# Substitutions in a minibinder against a bacterial TRASH domain-containing protein

The target is a TRASH domain-containing protein from Bacteria.

Target sequence: MNTIRIEQKTCPVCGMDASASGLTAEHLGVVHHFCSETCRENFLKRPRLYRGSIAGAISARAVIKRRRFALAEALDEEQRRSVAEVLKGLMGVHKVEVGATEVFIEYNLMEIQAIQIEGALAKAGATLAGGWTERLRRRWVRYTEENELDNLAAGEGACCNKPPAKG

Starting binder sequence: NEEFLEFFEEIKEDFKEHFENDEEAIKFFRDIMSEMKQIEDEEGYRSFFERLKDKARKYYGENNEFYGFFYELFEMVLEEMQ

In silico complex, binder last:
């Protein structure tokens, strides 16, 4: 049993007060609180990415992505409004435009990734286009975002343009 | 095939928007799309992407590390063609 417990009530990923969330994880003797499960997952996968994070530092390290997500079926007006509301509620999402057959999103890669946005779209009832080119595009985006985050987490010793060594 | 051209055009635009400007990488995208216009069948595409994958692997780890990204891209394309 540890004799010292240190708690961080500010979410290390988004920089917001997370004291009321109930979402926690211990890392290197510190109990961190998170605004959302997405923030918790991102921190646990790459804790070094958020080392020394404070609200102002998060904003200074923003990595802005702008992407389109093609949909399998057209959305009606009510569905578009509902999807937009869900997406705007995600930490790290800055701009949302929901069309009938596509969604445009601007987001901070430090807080949320395309694969997590895809999950949110699915939960909101917006099925992503299933063609082979669309699957390849999403796979490419996931790969390049994971690589960029890995490079940023390694920061002191890595070139941000370089793919990480694999094995 | 027009689907491959559209796909590579979109990947090129994603690269231009989200990566540092790299004239060699952009030229490589352009050359790929130009050569694809002359390919008539699936075996031609598969052979082409196999050659591109080998070329990217050869250059991987040199000063232009973007060939590591190209290697993975061509591997993904070839996997979808199976």
């Amino acid at each position: 049993m540890n004799t010292i417990r240190i708690e961080q009530k500010t979410c290390p990923v988004c920089g917001m007060d997370a004291s009321a969330s109930g979402l926690t994880a211990e890392h290197l003797g510190v109990v961190h609180h998170f605004c959302s499960e997405t923030c918790r997952e991102n921190f646990l996968k790459r804790p070094r990415l958020y080392r020394g994070s404070i609200a102002g530092a998060i904003s200074a390290r923003a990595v802005i992505k702008r992407r389109r997500f093609a949909l399998a079926e057209a959305l009606d007006e009510e569905q578009r409004r509902s999807v937009a509301e869900v997406l705007k509620g995600l930490m790290g999402v800055h701009k949302v435009e929901v069309g009938a057959t596509e969604v445009f999103i601007e987001y901070n890669l430090m807080e949320i990734q395309a694969i997590q946005i895809e999950g949110a779209l699915a939960k909101a009832g917006a099925t992503l286009a299933g063609g082979w080119t669309e699957r390849l595009r999403r796979r490419w985006v996931r790969y390049t975002e994971e690589n960029e985050l890995d490079n940023l987490a390694a920061g002191e010793g890595a070139c941000c343009n370089k793919p990480p060594a694999k094995g | 095939n027009e689907e491959f051209l559209e796909f590579f055009e979109e990947i090129k635009e994603d690269f231009k928007e989200h990566f540092e400007n790299d004239e060699e990488a952009i030229k490589f995208f352009r050359d790929i799309m130009s050569e694809m216009k002359q390919i008539e069948d699936e075996e031609g595409y598969r052979s082409f992407f196999e050659r591109l994958k080998d070329k990217a692997r050869k250059y991987y780890g040199e000063n232009n590390e973007f060939y590591g990204f190209f290697y993975e891209l061509f591997e993904m394309v070839l996997e979808e063609m199976q």

All structures here are predicted, and every binding outcome is computed from them rather than measured.

## Helices 1 and 4 of the binder

Trial 1 gives the binder glutamine in place of Glu10, phenylalanine in place of His18 and tyrosine in place of Phe66. Computed binding goes down sharply. In helix 1, Gln10 trades a salt bridge with the target's Arg137 for a hydrogen bond and packing. Phe18 loses histidine's contact with the target's Lys65 and its hydrogen bond to the Arg66 backbone, while Tyr66 in helix 4 has no lasting partner. The binder shifts, and weaker polar anchoring may explain the loss.

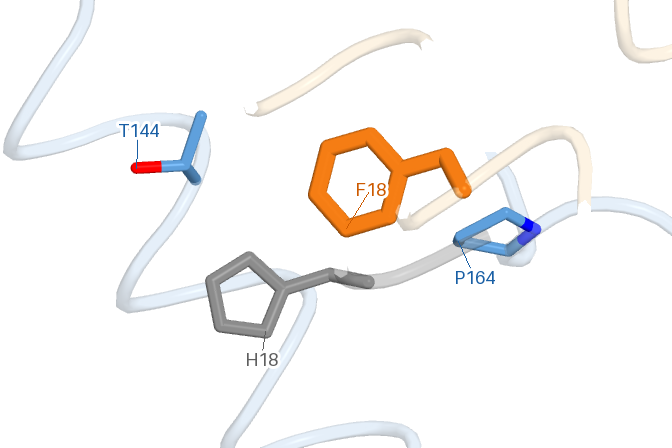
Phenylalanine in place of His18 near the target's Thr144 and Pro164, with the old binder overlaid on the new pose (old side chain gray, new orange, target residues blue). Here and below, any dashes link polar atoms that lie close in one sampled model; the text goes by what most predictions agree on, which may be fewer bonds.

Trial 2 uses glycine in place of Glu3, arginine in place of Glu72 and proline in place of Gln82. Predicted affinity rises, and this design becomes the parent for further substitutions. Gly3 gives up a hydrogen bond to the target's Trp132, but terminal Pro82 rests against that ring, where glutamine had no steady contact. Arg72, like glutamate, lies against the target's Tyr143. The pose shifts, and the binder's Glu80 gains a salt bridge to the target's Arg139. Covering Trp132 may help, though no substitution is isolated.

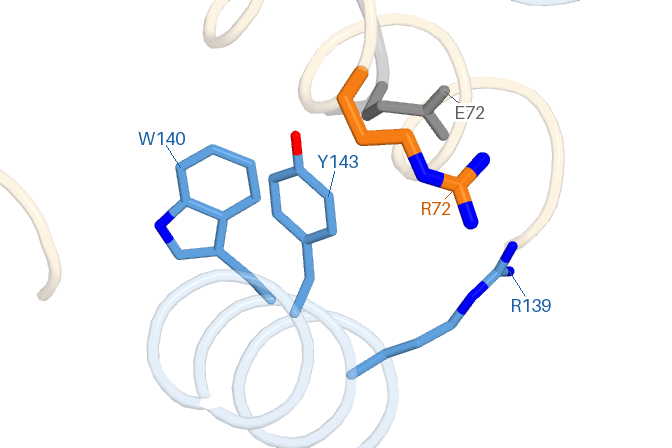
Arginine in place of Glu72, with the target's Arg139, Trp140 and Tyr143.

Trial 3 has arginine in place of Phe7, aspartate in place of Glu10, histidine in place of Tyr60 and lysine in place of Glu80. The predicted loss is large. The binder sits differently, and none of the new residues keeps a steady contact. Phe7 had packed against the target's Leu136, Arg137 and Trp140, and Tyr60 against its Pro163. Glu10 had paired with the target's Arg68 and Arg137, and Glu80 with its Arg135 and Arg139. Added positive charge probably suits this arginine-rich surface poorly.

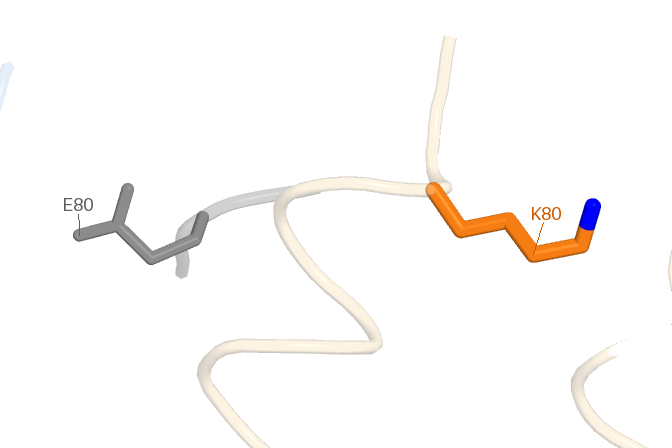
Lysine in place of Glu80, with the old binder overlaid on the new pose and no target residue near enough to draw.

Trial 4 brings methionine in place of Phe4, alanine in place of Ile11, arginine in place of His18 and alanine in place of Phe70. The predicted effect is positive, making this the new parent. Met4 keeps contact with the target's Trp132 and adds Thr133. Arg18 hydrogen-bonds to the target's Asn147, whereas the parent's histidine had no stable partner. Position 70 stays off the interface. Ala11 only grazes the target's Trp140, which isoleucine had packed against, but the binder shifts so that its Asp14 and Phe15 engage that ring. The smaller residue may make room, though the gain belongs to the whole set.

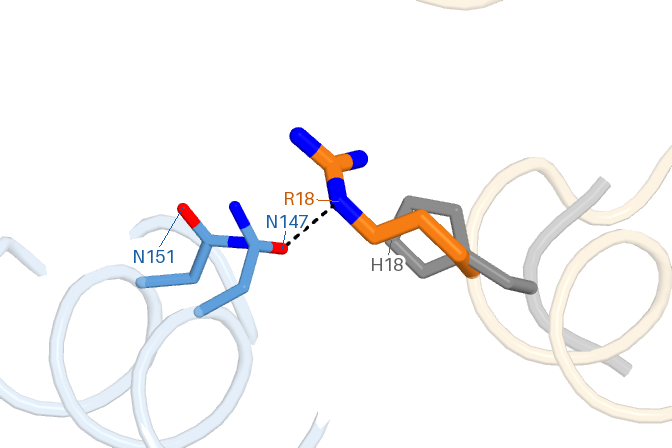
Arginine in place of His18, with the old binder overlaid on the new pose and the target's Asn147 and Asn151 shown.

## The face around the target's Leu136 and Trp140

Trial 5 introduces proline in place of Glu6, tyrosine in place of Phe69, alanine in place of Val77 and isoleucine in place of Met81. Computed binding holds level, so the parent stays. Tyr69 in helix 4 retains the target's Trp140 and Tyr143 but lets go of Thr144 and Asn147. Ala77 still meets the target's Leu136, and Ile81 its Trp132, while Pro6 removes only glancing contacts. The main nonpolar packing survives, which may be enough.

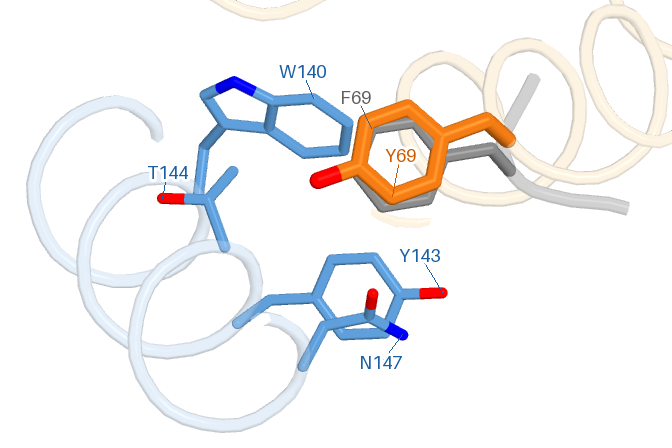
Tyrosine in place of Phe69, with the target's Trp140, Tyr143, Thr144 and Asn147.

Trial 6 puts aspartate in place of Glu17, lysine in place of Leu73 and valine in place of Glu80. Predicted affinity falls steeply, and the parent is kept. No reliable pose emerges, so only the old contacts offer clues. Leu73 lay against the target's Trp140, a site where charge is probably costly to bury. Valine cannot reproduce Glu80's salt bridges, and the shorter Asp17 may miss the target's Lys65, glutamate's partner.

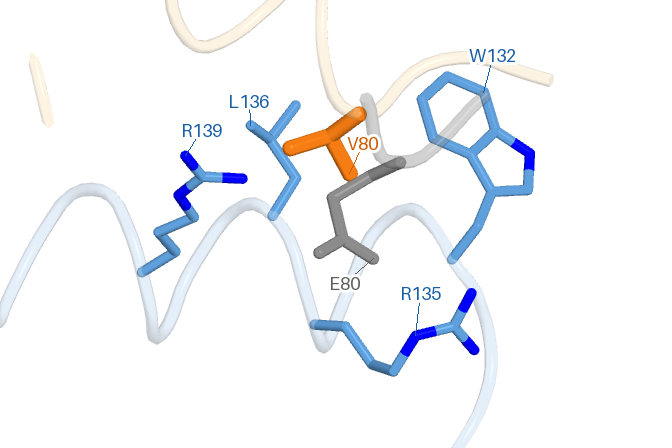
Valine in place of Glu80, with the target's Trp132, Arg135, Leu136 and Arg139.

In trial 7, the binder has tyrosine in place of Ala11, leucine in place of Phe69 and isoleucine in place of Leu73. The predicted effect is strongly negative, and none is retained. All the new side chains touch the target's Trp140, although Leu69 misses its Thr144 and Asn147. The pose shifts, breaking the hydrogen bond from the binder's Asp14 to Trp140 and the salt bridge from its Glu17 to Lys65. Bulky Tyr11 or branched Ile73 may spoil the fit, suggesting that shape matters alongside hydrophobicity.

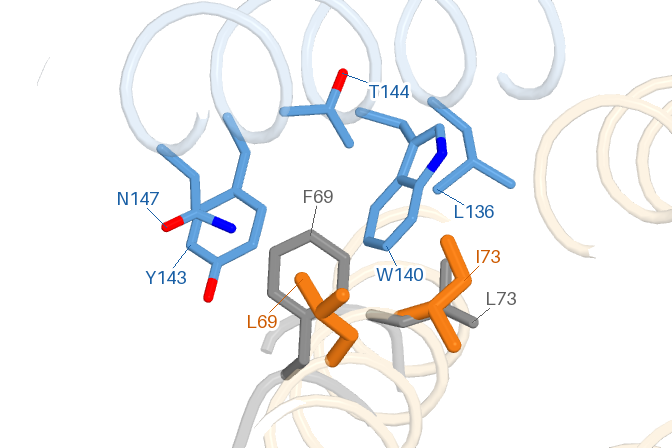
Leucine in place of Phe69 and isoleucine in place of Leu73, with the target's Leu136, Trp140, Tyr143, Thr144 and Asn147.

Trial 8 combines aspartate in place of Glu20, serine in place of Phe69 and tyrosine in place of Glu80. There is no clear predicted gain or loss, and the parent continues. Loop position 20 remains out of contact. Ser69 replaces broad aromatic packing with a hydrogen bond to the target's Tyr143. Tyr80 gives up the salt bridges but lies against the target's Arg135, Leu136 and Arg139. Aromatic rings can pack well with arginine, which may compensate.

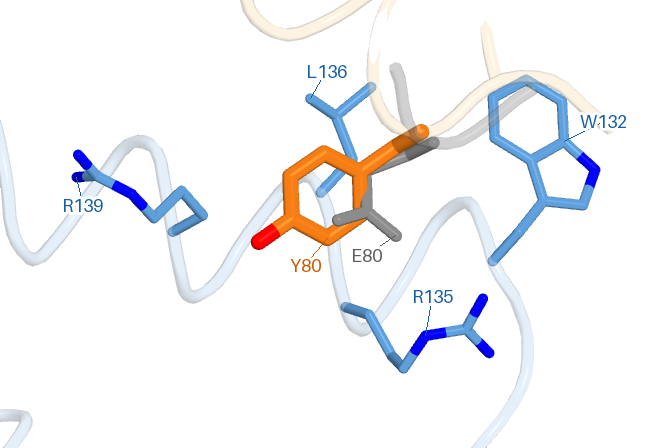
Tyrosine in place of Glu80, with the target's Trp132, Arg135, Leu136 and Arg139.

## The binder's loops and the interface rim

Trial 9 carries proline in place of Glu20, valine in place of Ile39, lysine in place of Glu43 and methionine in place of Phe69. Predicted affinity is essentially unchanged, leaving the parent as it is. Positions 20, 39 and 43 have no steady target contact before or after. Met69 keeps only the target's Trp140, and the binder's Arg18 loses its hydrogen bond to Asn147. These outer contacts appear dispensable here.

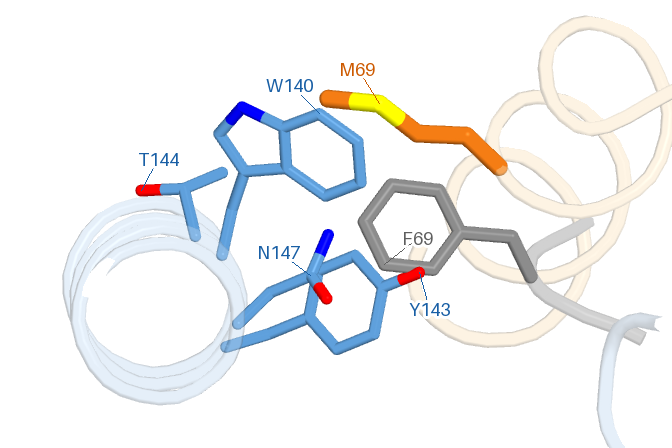
Methionine in place of Phe69, with the target's Trp140, Tyr143, Thr144 and Asn147.

Trial 10 takes aspartate in place of Glu50, arginine in place of Lys55, proline in place of Asn64 and aspartate in place of Glu79. The predicted effect is neutral, so the parent stands. The helix 3 positions, 50 and 55, and loop position 64 stay clear of the target. Asp79 preserves the salt bridge to the target's Arg139, so a shorter acid seems sufficient.

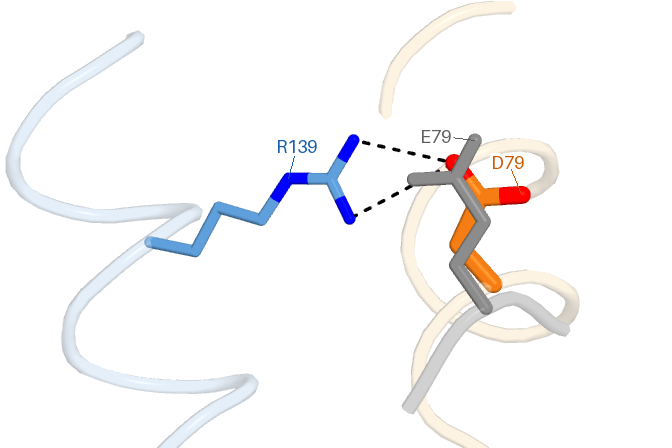
Aspartate in place of Glu79, with the target's Arg139.

Trial 11 sets asparagine in place of Phe7, tryptophan in place of Phe69 and methionine in place of Glu79. Computed binding goes far down, and the design is set aside. Its placement is too uncertain to assign contacts. Asparagine, like arginine earlier, probably cannot replace Phe7's nonpolar packing on the target's Leu136 and Trp140. Trp69 might also crowd its site, and Met79 cannot form a salt bridge with the target's Arg139.

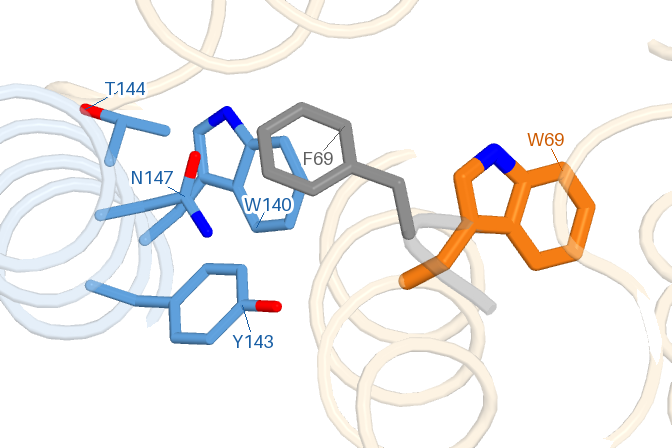
Tryptophan in place of Phe69, overlaid on the parent's pose, with the target's Trp140, Tyr143, Thr144 and Asn147.

Trial 12 has methionine in place of Glu10, lysine in place of Arg18 and aspartate in place of Glu80. Computed binding stays about the same, as does the choice of parent. Met10 exchanges its salt bridge for packing against the target's Arg137, Trp140 and Val141, perhaps an even trade. Lys18 maintains the hydrogen bond to the target's Asn147. Asp80 still pairs with the target's Arg139, though no longer with Arg135.

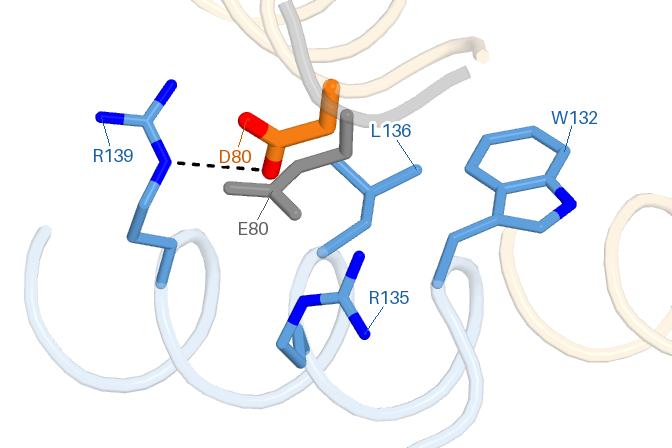
Aspartate in place of Glu80, with the target's Trp132, Arg135, Leu136 and Arg139.

## Both sides of the target's Trp140

Trial 13 uses arginine in place of Glu10, glycine in place of Ala11, serine in place of Glu20 and aspartate in place of Leu73. A large predicted loss leaves the parent in place. With no dependable pose, explanations are tentative. Arg10 may repel the target's Arg137, Gly11 may loosen helix 1, and Asp73 puts charge where leucine met the target's Trp140. Position 20 had no contact to lose.

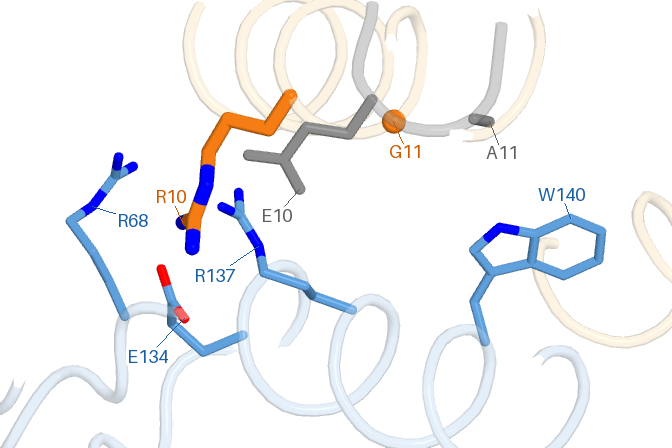
Arginine in place of Glu10 and glycine in place of Ala11, overlaid on the parent's pose, with the target's Arg68, Glu134, Arg137 and Trp140.

Trial 14 brings isoleucine in place of Phe15, tyrosine in place of Arg18, arginine in place of Leu73 and glutamine in place of Met81. Predicted affinity falls heavily, so these are dropped. The complex again lacks a trustworthy arrangement. In the parent, Phe15 and Leu73 contact the target's Trp140, Arg18 its Asn147, and Met81 its Trp132. Charge at position 73 is a recurring suspect, although it never appears alone.

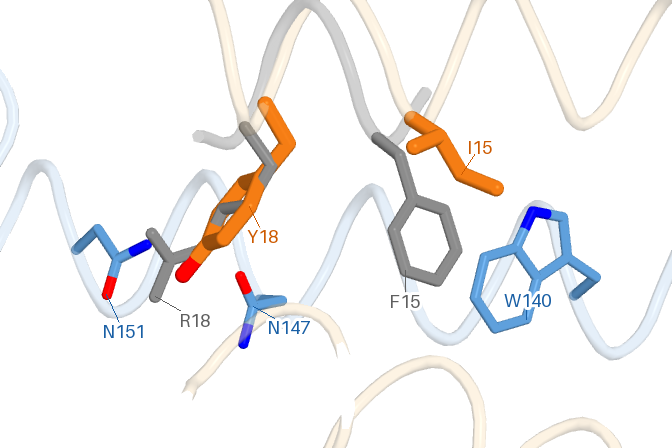
Tyrosine in place of Arg18 and isoleucine in place of Phe15, overlaid on the parent's pose, with the target's Trp140, Asn147 and Asn151.

Trial 15 puts tryptophan in place of Phe15, glutamine in place of Arg18 and methionine in place of Leu73. The predicted effect is negative, and the parent is retained. Met73 still reaches the target's Trp140, but Trp15 does not. Gln18 rests against the target's Glu148 instead of bonding to Asn147. As the binder shifts, its Asp14 leaves the target's Trp140 for Arg67. New salt bridges apparently fail to offset the looser hold on Trp140.

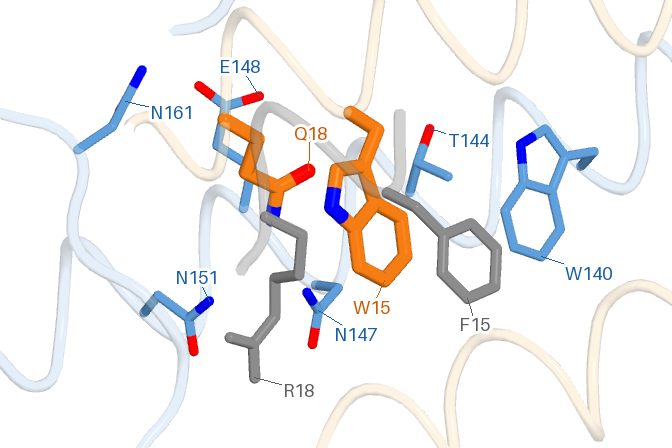
Glutamine in place of Arg18 and tryptophan in place of Phe15, with the target's Trp140, Thr144, Asn147, Glu148, Asn151 and Asn161.

## What the target wants from a binder

The best design comes from trial 4 and also carries the substitutions of trial 2. It has a confidently modelled interface and a predicted gain over the start.

Final binder sequence: NEGMLEFFEEAKEDFKERFENDEEAIKFFRDIMSEMKQIEDEEGYRSFFERLKDKARKYYGENNEFYGFAYRLFEMVLEEMP

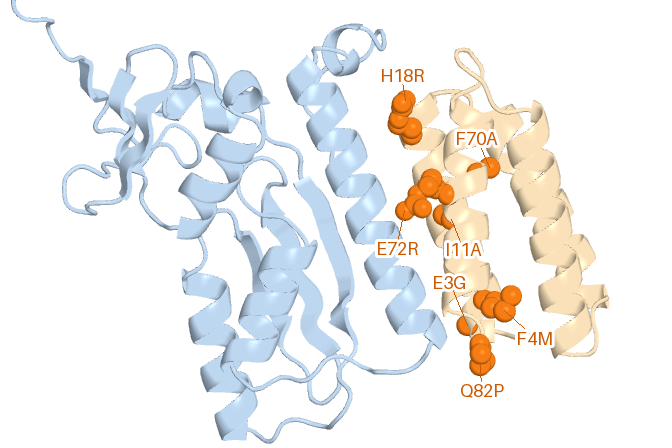
The whole final complex, with the target pale blue, the binder pale orange and side chains that differ from the start as orange spheres.

The predictions favor nonpolar packing from binder helices 1 and 4 around the target's Leu136 and Trp140. The binder's Phe7, Phe15, Leu73, Met76 and Val77 supply it, with a small alanine at position 11 and a hydrogen bond from Asp14 alongside. Its Met4, Met81 and Pro82 cover the target's Trp132.

At the rim, the predictions favor acids at binder positions 10, 79 and 80 facing the target's arginines, though methionine at 10 and tyrosine at 80 are tolerated. Arginine or lysine at binder position 18 reaches the target's Asn147. Position 69 accepts phenylalanine, tyrosine, methionine or serine.

The predictions argue against polar residues at binder position 7, charge at 73, positive charge at 10 or 80, and extra bulk at 11 or 15. Each warning is an inference from substitutions made in combination.